The starting design is an 81-residue helical minibinder that lies against the spider protein U20-hexatoxin-Hi1a mainly through its third helix, with support from its first.

Target sequence: MYQFLIIVILAAFVNGAQEKTECQQHRERETRSRAPLPLRLIPECDENGEYKPLQCFKDSKFCACWDKTGQPMTEPKQGIKACECIVQRETVQKIRGLIGAFTPQCEEDGKYSKMQCHGSTGHCWCVEQVSGRNVTAPVRGRLEC

Starting binder sequence: SEELKERIIREAEELAAKIAKRVEANPGITAEDKLKILEETKKELKEKYLKPGATKDDRQVYVYQLAFVLILIDDVKEEMQ

Folding the sequences together gives this model.
């Protein structure tokens, strides 16, 4: 009798794990899906269970940039290598209507342009292309990066 | 959700059928004509799923639909070489 209760208690204890995130639930649905391959995006989730920015369709060259909530921010395309610049740019454009706000400059592959400029202040600086981290202080006018 | 997954599959089947119907309507269709159909289809997808008021689910469905069409476009372009 209590061996049966112990088994039930252990099963409940194991099943008491933390609730899965939206990304983790999405990943499980796609992993179990029998849909044709072009219809499958098995999302990559980070350590916190949020969507990683770069998401690729299985067995294809097509990837897109997604925000942390699973909203596509770009159309699928080939050649995207990074999404941090694109996500920042799209976020700024969604919440601003103000002339003069800084919008990062992104390369066609999604990386930051080496030189960033604030159009309204005329200041430019160099950045690391994947992260967008500032490498130099802002200066007036263009500079060599 | 399971509802979103079922919608993605259902609407992809509808899209595939629509494309097939357009191709079959032209018995002498060329690769260039196929590309024209597929490019028109891309435009229609944007109009269908990205109207003002588009939901989170609509945007996800759109990405799946567009990826499908882009893969077909790539295949047709490879045939032309």
């Amino acid at each position: 009798m209590y061996q049966f209760l112990i088994i039930v208690i252990l099963a409940a204890f194991v099943n008491g794990a933390q609730e899965k995130t939206e990304c983790q639930q999405h990943r499980e649905r796609e992993t179990r899906s029998r849909a044709p391959l072009p219809l499958r995006l098995i999302p990559e989730c980070d350590e916190n269970g949020e969507y990683k920015p770069l998401q690729c369709f299985k067995d294809s060259k097509f990837c897109a940039c997604w925000d942390k909530t699973g909203q596509p921010m770009t159309e699928p395309k080939q050649g995207i290598k990074a999404c941090e610049c694109i996500v920042q740019r799209e976020t700024v454009q969604k919440i601003r209507g103000l002339i003069g706000a800084f919008t990062p400059q992104c390369e066609e592959d999604g990386k930051y342009s080496k030189m960033q400029c604030h159009g309204s202040t005329g200041h430019c600086w160099c950045v690391e292309q994947v992260s967008g981290r500032n490498v130099t202080a802002p200066v007036r006018g263009r500079l060599e990066c | 959700s399971e509802e979103l997954k079922e919608r993605i599959i259902r609407e992809a089947e509808e899209l595939a059928a629509k494309i097939a119907k357009r191709v079959e309507a032209n018995p002498g269709i060329t690769a260039e004509d196929k590309l024209k159909i597929l490019e028109e289809t891309k435009k229609e997808l944007k109009e269908k799923y990205l109207k003002p008021g588009a939901t989170k689910d609509d945007r996800q469905v759109y990405v799946y639909q567009l990826a499908f069409v882009l893969i077909l476009i790539d295949d047709v372009k490879e045939e032309m070489q």

All structures and effects described here are computational predictions, and none is confirmed by experiment.

On binder helix 3, V63, A67, L70 and I71 cover a hydrophobic surface formed by target P38, F57, F62, P72 and P76. Binder K56, R59, Q60, Y62 and D74 add polar contacts around it, while helix 1 meets a target loop at A35 and L39. Each variant is compared with its parent, the best design up to that point.

The first variant changes L to Y at position 70, where leucine rests on target F62 and P76. When this mutation enters the parent, predicted binding is greatly weakened. The binder can no longer be placed reliably, so poor accommodation of the large, rigid ring is only a possible explanation.

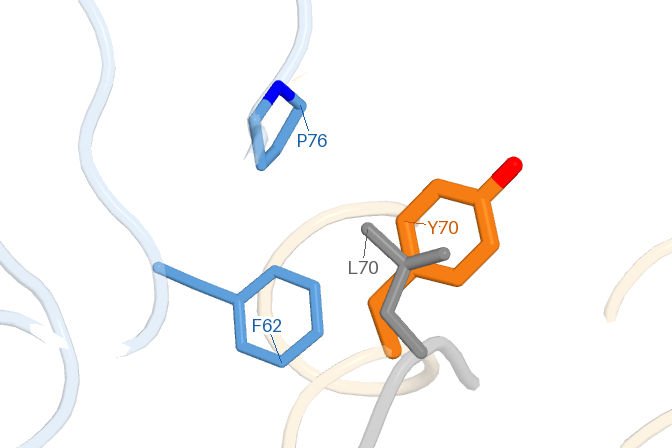
L to Y at position 70 with target F62 and P76, showing the old side chain in gray, the new one in orange and target residues in blue. Here and below, any dashes link polar atoms that lie close in one sampled model; the text goes by what most predictions agree on, which may be fewer bonds.

One turn earlier, binder L66 lies against target E75 and P76. Under L to V at position 66, modelled affinity hardly moves. Valine keeps the P76 contact and gives up E75, suggesting that the longer reach of leucine adds little.

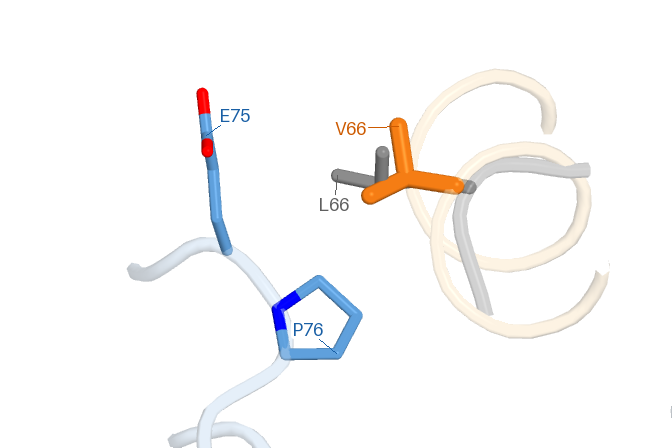
L to V at position 66, beside target E75 and P76.

K to R at position 56 is paired with L to E at position 70. The lysine forms a salt bridge with target E22, hydrogen bonds to the T69 backbone and touches Q71; the leucine covers target F62 and P76. Computed binding is weaker, and the binder's placement is uncertain. A carboxylate may suit this nonpolar patch poorly, although the two effects are not separated.

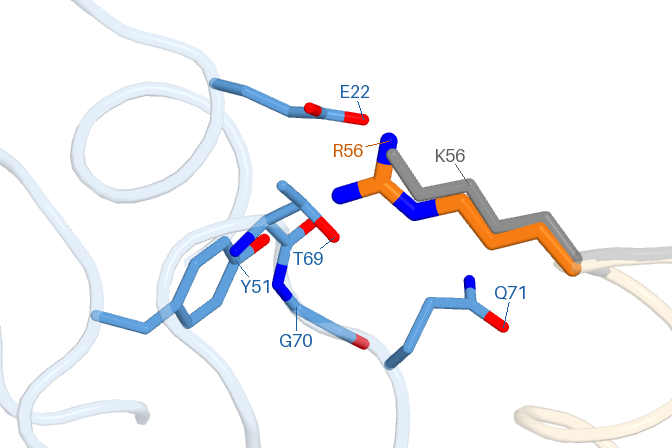
K to R at position 56, overlaid on the parent's pose, with target E22, T69, G70 and Q71.

In helix 1, I to F at position 9 enlarges a residue that touches target A35. Predicted binding holds steady versus the parent. Phenylalanine meets the same alanine, so its extra surface apparently finds little to cover.

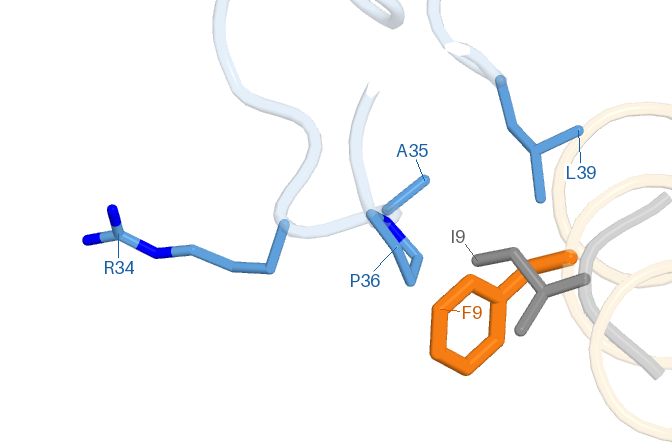
I to F at position 9, near target R34, A35, P36 and L39.

Another variant combines S to N at position 1, whose backbone hydrogen bonds to target R29, with K to R at position 56, which contacts target E22, T69 and Q71. With both introduced, predicted binding is essentially unchanged. The asparagine only grazes the target, while the arginine retains T69 and Q71 but lacks the E22 salt bridge. The lost bonds may be minor, or offset by a new salt bridge between binder D74 and target K61.

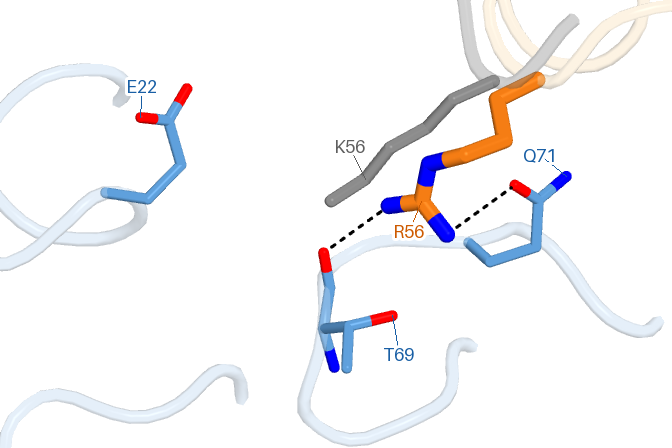
K to R at position 56, with target E22, T69 and Q71.

Binder I71 in helix 3 sits against target P38 and F62. Under I to V at position 71, predicted affinity rises, and the mutation is carried forward. Valine has the same partners, so the contacts do not explain the gain; being one carbon smaller may let it seat more comfortably.

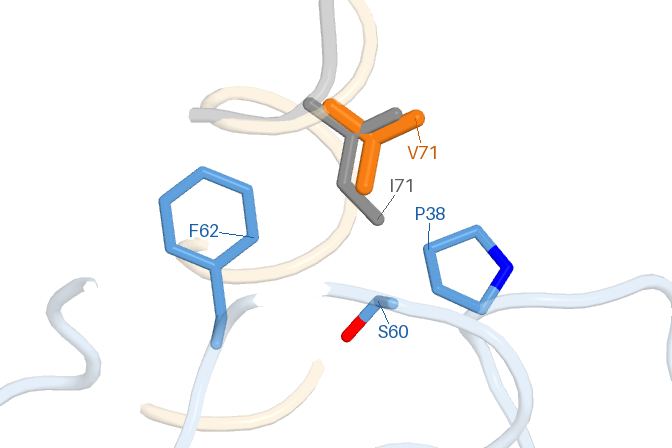
I to V at position 71, among target P38, S60 and F62.

E to N at position 47, a helix 2 site without persistent target contact, accompanies L to K at position 70, over target F62 and P76. The pair is computed to leave binding about the same. Lysine still leans on F62 and hydrogen bonds to the P76 backbone. Its flexible hydrocarbon stem probably stands in for leucine while its amine finds a polar partner.

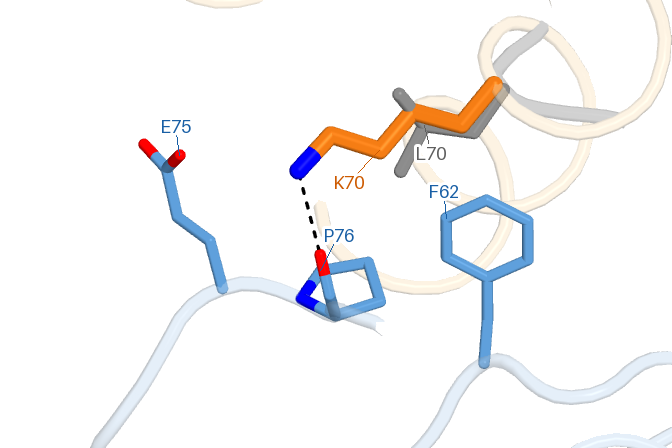
L to K at position 70, with target F62, E75 and P76.

L to K at position 66 replaces the leucine lying on target E75 and P76. Modelled binding deteriorates versus the parent, even though lysine keeps both contacts and adds a salt bridge to E75. The ion pair may not repay the cost of drawing a charged group partly out of water, a cost that leucine and valine avoid.

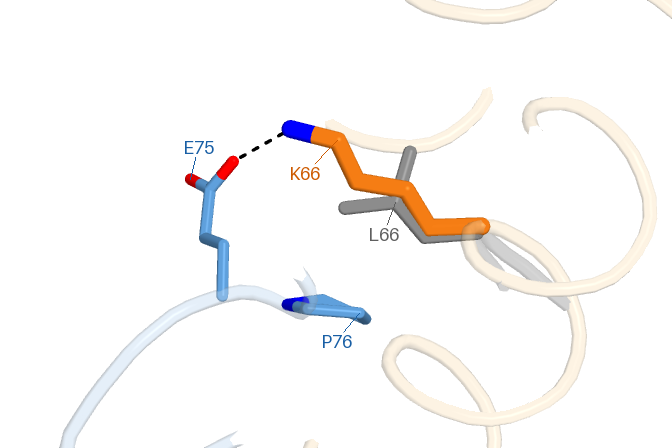
L to K at position 66, beside target E75 and P76.

The next variant carries K to R at both positions 5 and 56. In the current parent, binder K5 lies against target E30, forms a salt bridge with it and hydrogen bonds to the L39 backbone; binder K56 touches target Q71. When the two are introduced, predicted binding improves greatly, and both are kept.

Binder R5 retains target E30 and hydrogen bonds to S33, and binder R56 bonds to the target T69 backbone. Helix 1 also repacks, bringing I8 and A12 onto target P38. Arginine's broad guanidinium group offers more hydrogen bonding options than lysine's amine, which may explain the gain, but neither mutation can take sole credit.

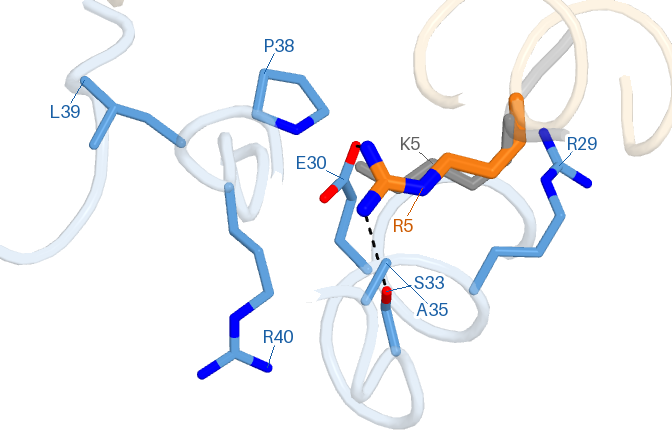
K to R at position 5, with target residues including E30, S33 and L39.

R to K at position 5 is then combined with V to L at position 63. The arginine engages target E30 and S33, and the valine rests on target P72 and P76. Under this pair, computed affinity falls. Leucine additionally reaches target F57 and W66, but lysine loses S33 and sits near the like charge of target R40. The cost at position 5 may outweigh any benefit from the added packing.

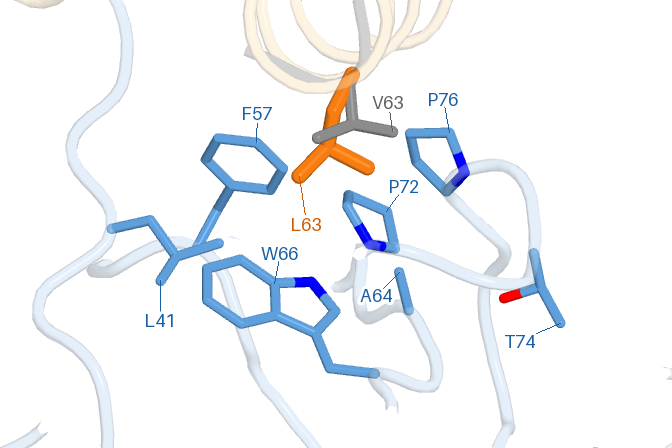
V to L at position 63, with target residues including F57, W66, P72 and P76.

I to L at position 8, which touches target P38, comes with L to Y at position 70, on target F62 and P76. The computed result is much weaker binding. Tyrosine keeps both partners, whereas the new leucine leaves P38 and only skims target L37. The earlier result for tyrosine alone makes it a likely contributor, though looser helix 1 packing may also matter.

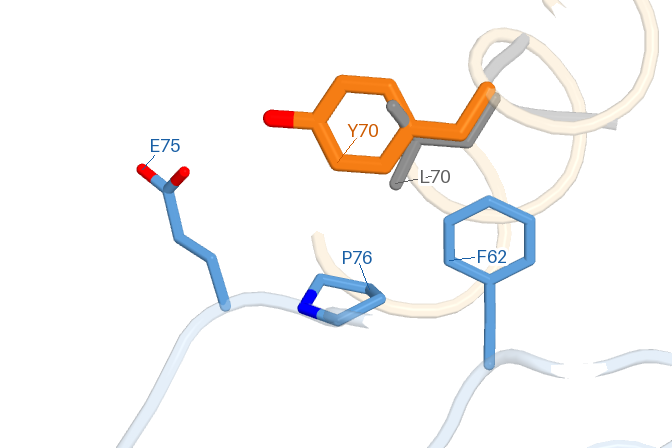
L to Y at position 70, with target F62, E75 and P76.

R to K at position 5 and V to S at position 63 alter the residues facing target E30 and S33 and target P72 and P76, respectively. Predicted binding deteriorates sharply versus the parent. Both new side chains make only marginal contact, and the E30 salt bridge disappears. Serine is probably too small and polar for its hydrophobic surroundings, but its share of the loss is unresolved.

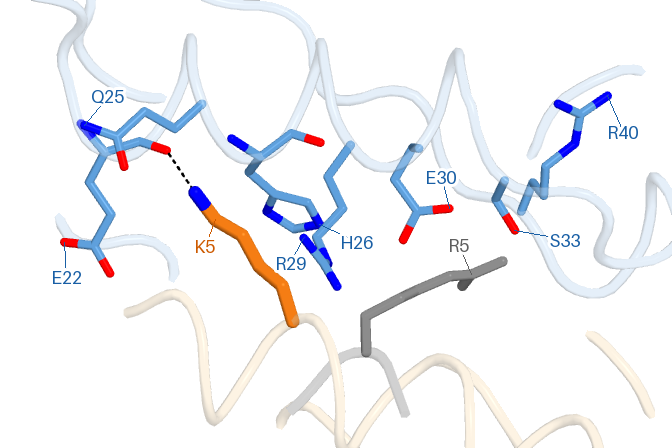
R to K at position 5, with target residues including R29, E30 and S33.

Binder A12 in helix 1 nestles against target L37 and P38. When A to S at position 12 is introduced, binding is predicted to weaken. Serine holds no lasting contact, and binder I8 also leaves target P38. A hydroxyl seems ill suited to this nonpolar stretch of the loop.

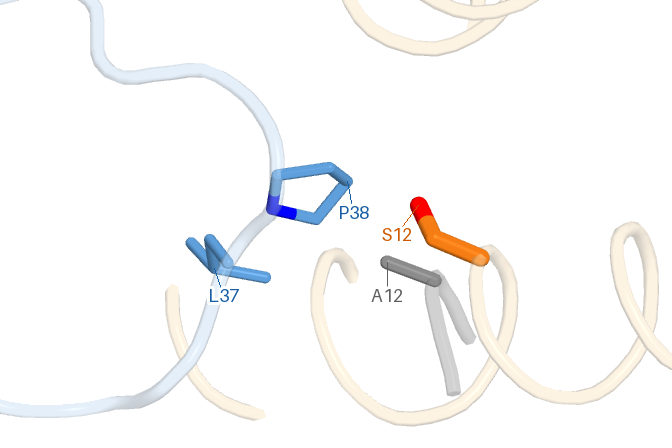
A to S at position 12, beside target L37 and P38.

A turn further along, binder A16 only brushes target L37. Under A to W at position 16, modelled affinity drops steeply. Tryptophan scarcely reaches target P38, and binder R5 loses its salt bridge to target E30. The bulky ring may displace helix 1 without supplying useful packing.

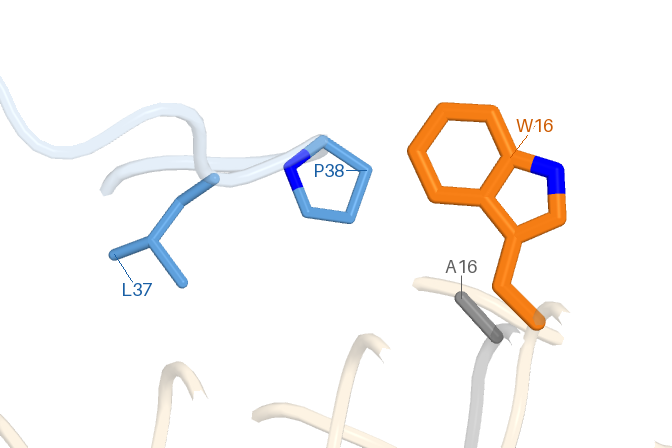
A to W at position 16, near target L37 and P38.

E to N at position 13 changes another helix 1 residue in glancing contact with target L37. Computed binding is far weaker. Asparagine has no consistent target partner, and binder R5 loses its bonds to target E30 and S33. The local contacts do not account for so large an effect; asparagine's low helix propensity or the removed charge may act indirectly.

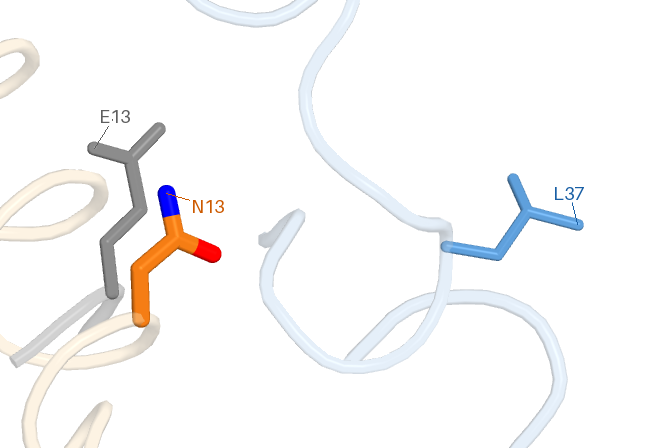
E to N at position 13, near target L37.

R to V at position 5, the partner of target E30 and S33, is tested with L to I at position 70, on target F62 and P76. Predicted binding deteriorates greatly, and no dependable arrangement of the complex emerges. Valine cannot reproduce arginine's polar bonds, a plausible cause, though isoleucine's different branching may contribute.

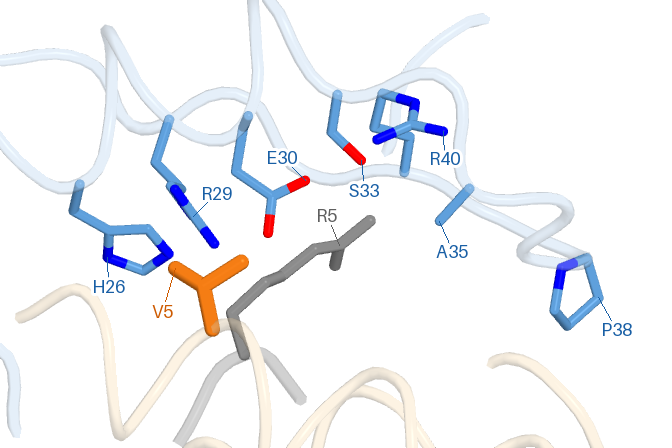
R to V at position 5, with target residues including E30, S33 and A35.

V to F at position 63 replaces the helix 3 valine touching target P72 and P76. When it is introduced into the parent, predicted binding improves, and the mutation is retained. Phenylalanine keeps both prolines and extends to target L41, F57, A64 and W66, apparently filling a hydrophobic pocket that valine leaves partly empty. Helix 1 adjusts too, with binder R5 gaining contacts to target L37 and the A35 backbone.

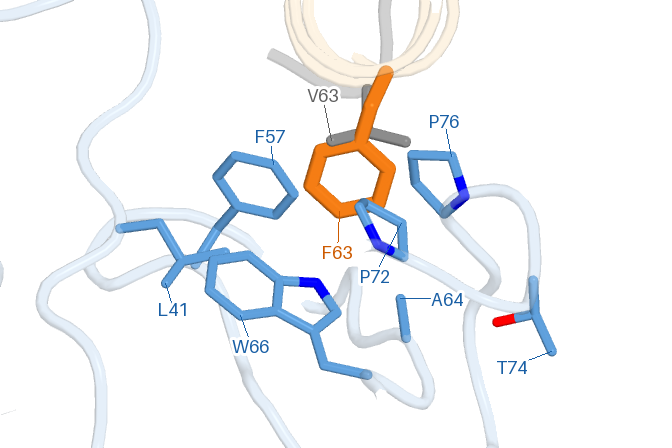
V to F at position 63, with target residues including L41, F57, A64, W66, P72 and P76.

Binder E2, at the start of helix 1, now makes only slight contact with target R29. Under E to K at position 2, computed affinity stays about level. Lysine has no stable target contact, which probably explains why the charge reversal is tolerated.

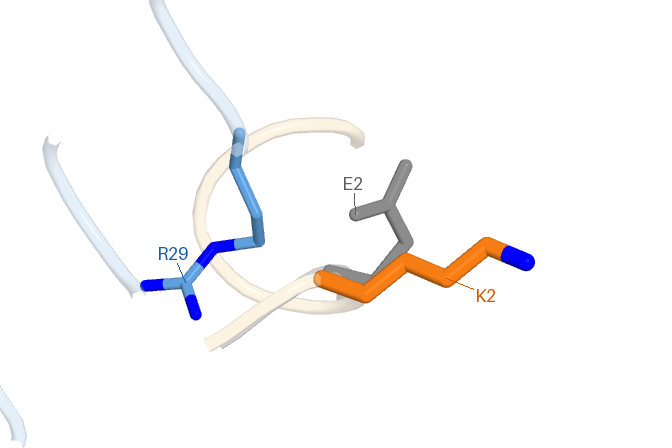
E to K at position 2, near target R29.

The best design overall carries K to R at positions 5 and 56, V to F at position 63 and I to V at position 71. It is predicted to bind far better than the starting design, through a confidently modelled interface.

Final binder sequence: SEELRERIIREAEELAAKIAKRVEANPGITAEDKLKILEETKKELKEKYLKPGATRDDRQVYFYQLAFVLVLIDDVKEEMQ

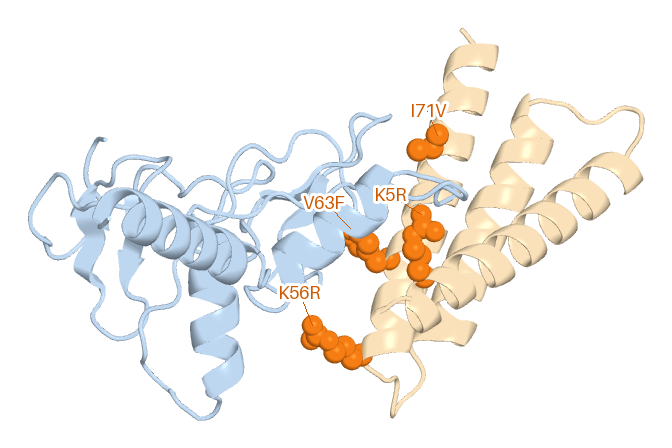
The final complex, with the target in pale blue, the binder in pale orange and side chains that differ from the start as orange spheres.

For this target, the predictions favor a hydrophobic face on helix 3 with side chains sized to each site. Phenylalanine suits binder position 63, in the pocket around target F57 and W66, while the smaller valine is preferred to isoleucine at 71. Leucine or valine serves at binder position 66. Leucine fits at 70, over target F62 and P76, and lysine appears tolerated there.

Around this core, the predictions favor arginines at binder positions 5 and 56 together, the first engaging target E30 and S33 and the second target T69 and Q71. They also favor keeping binder I8, A12, E13 and A16 along the part of helix 1 near target L37 and P38. They disfavor tyrosine at binder position 70, lysine at 66, serine at 12, asparagine at 13 and tryptophan at 16. On the weaker evidence of paired mutations, they also argue against glutamate at 70, serine at 63 and giving up arginine at 5.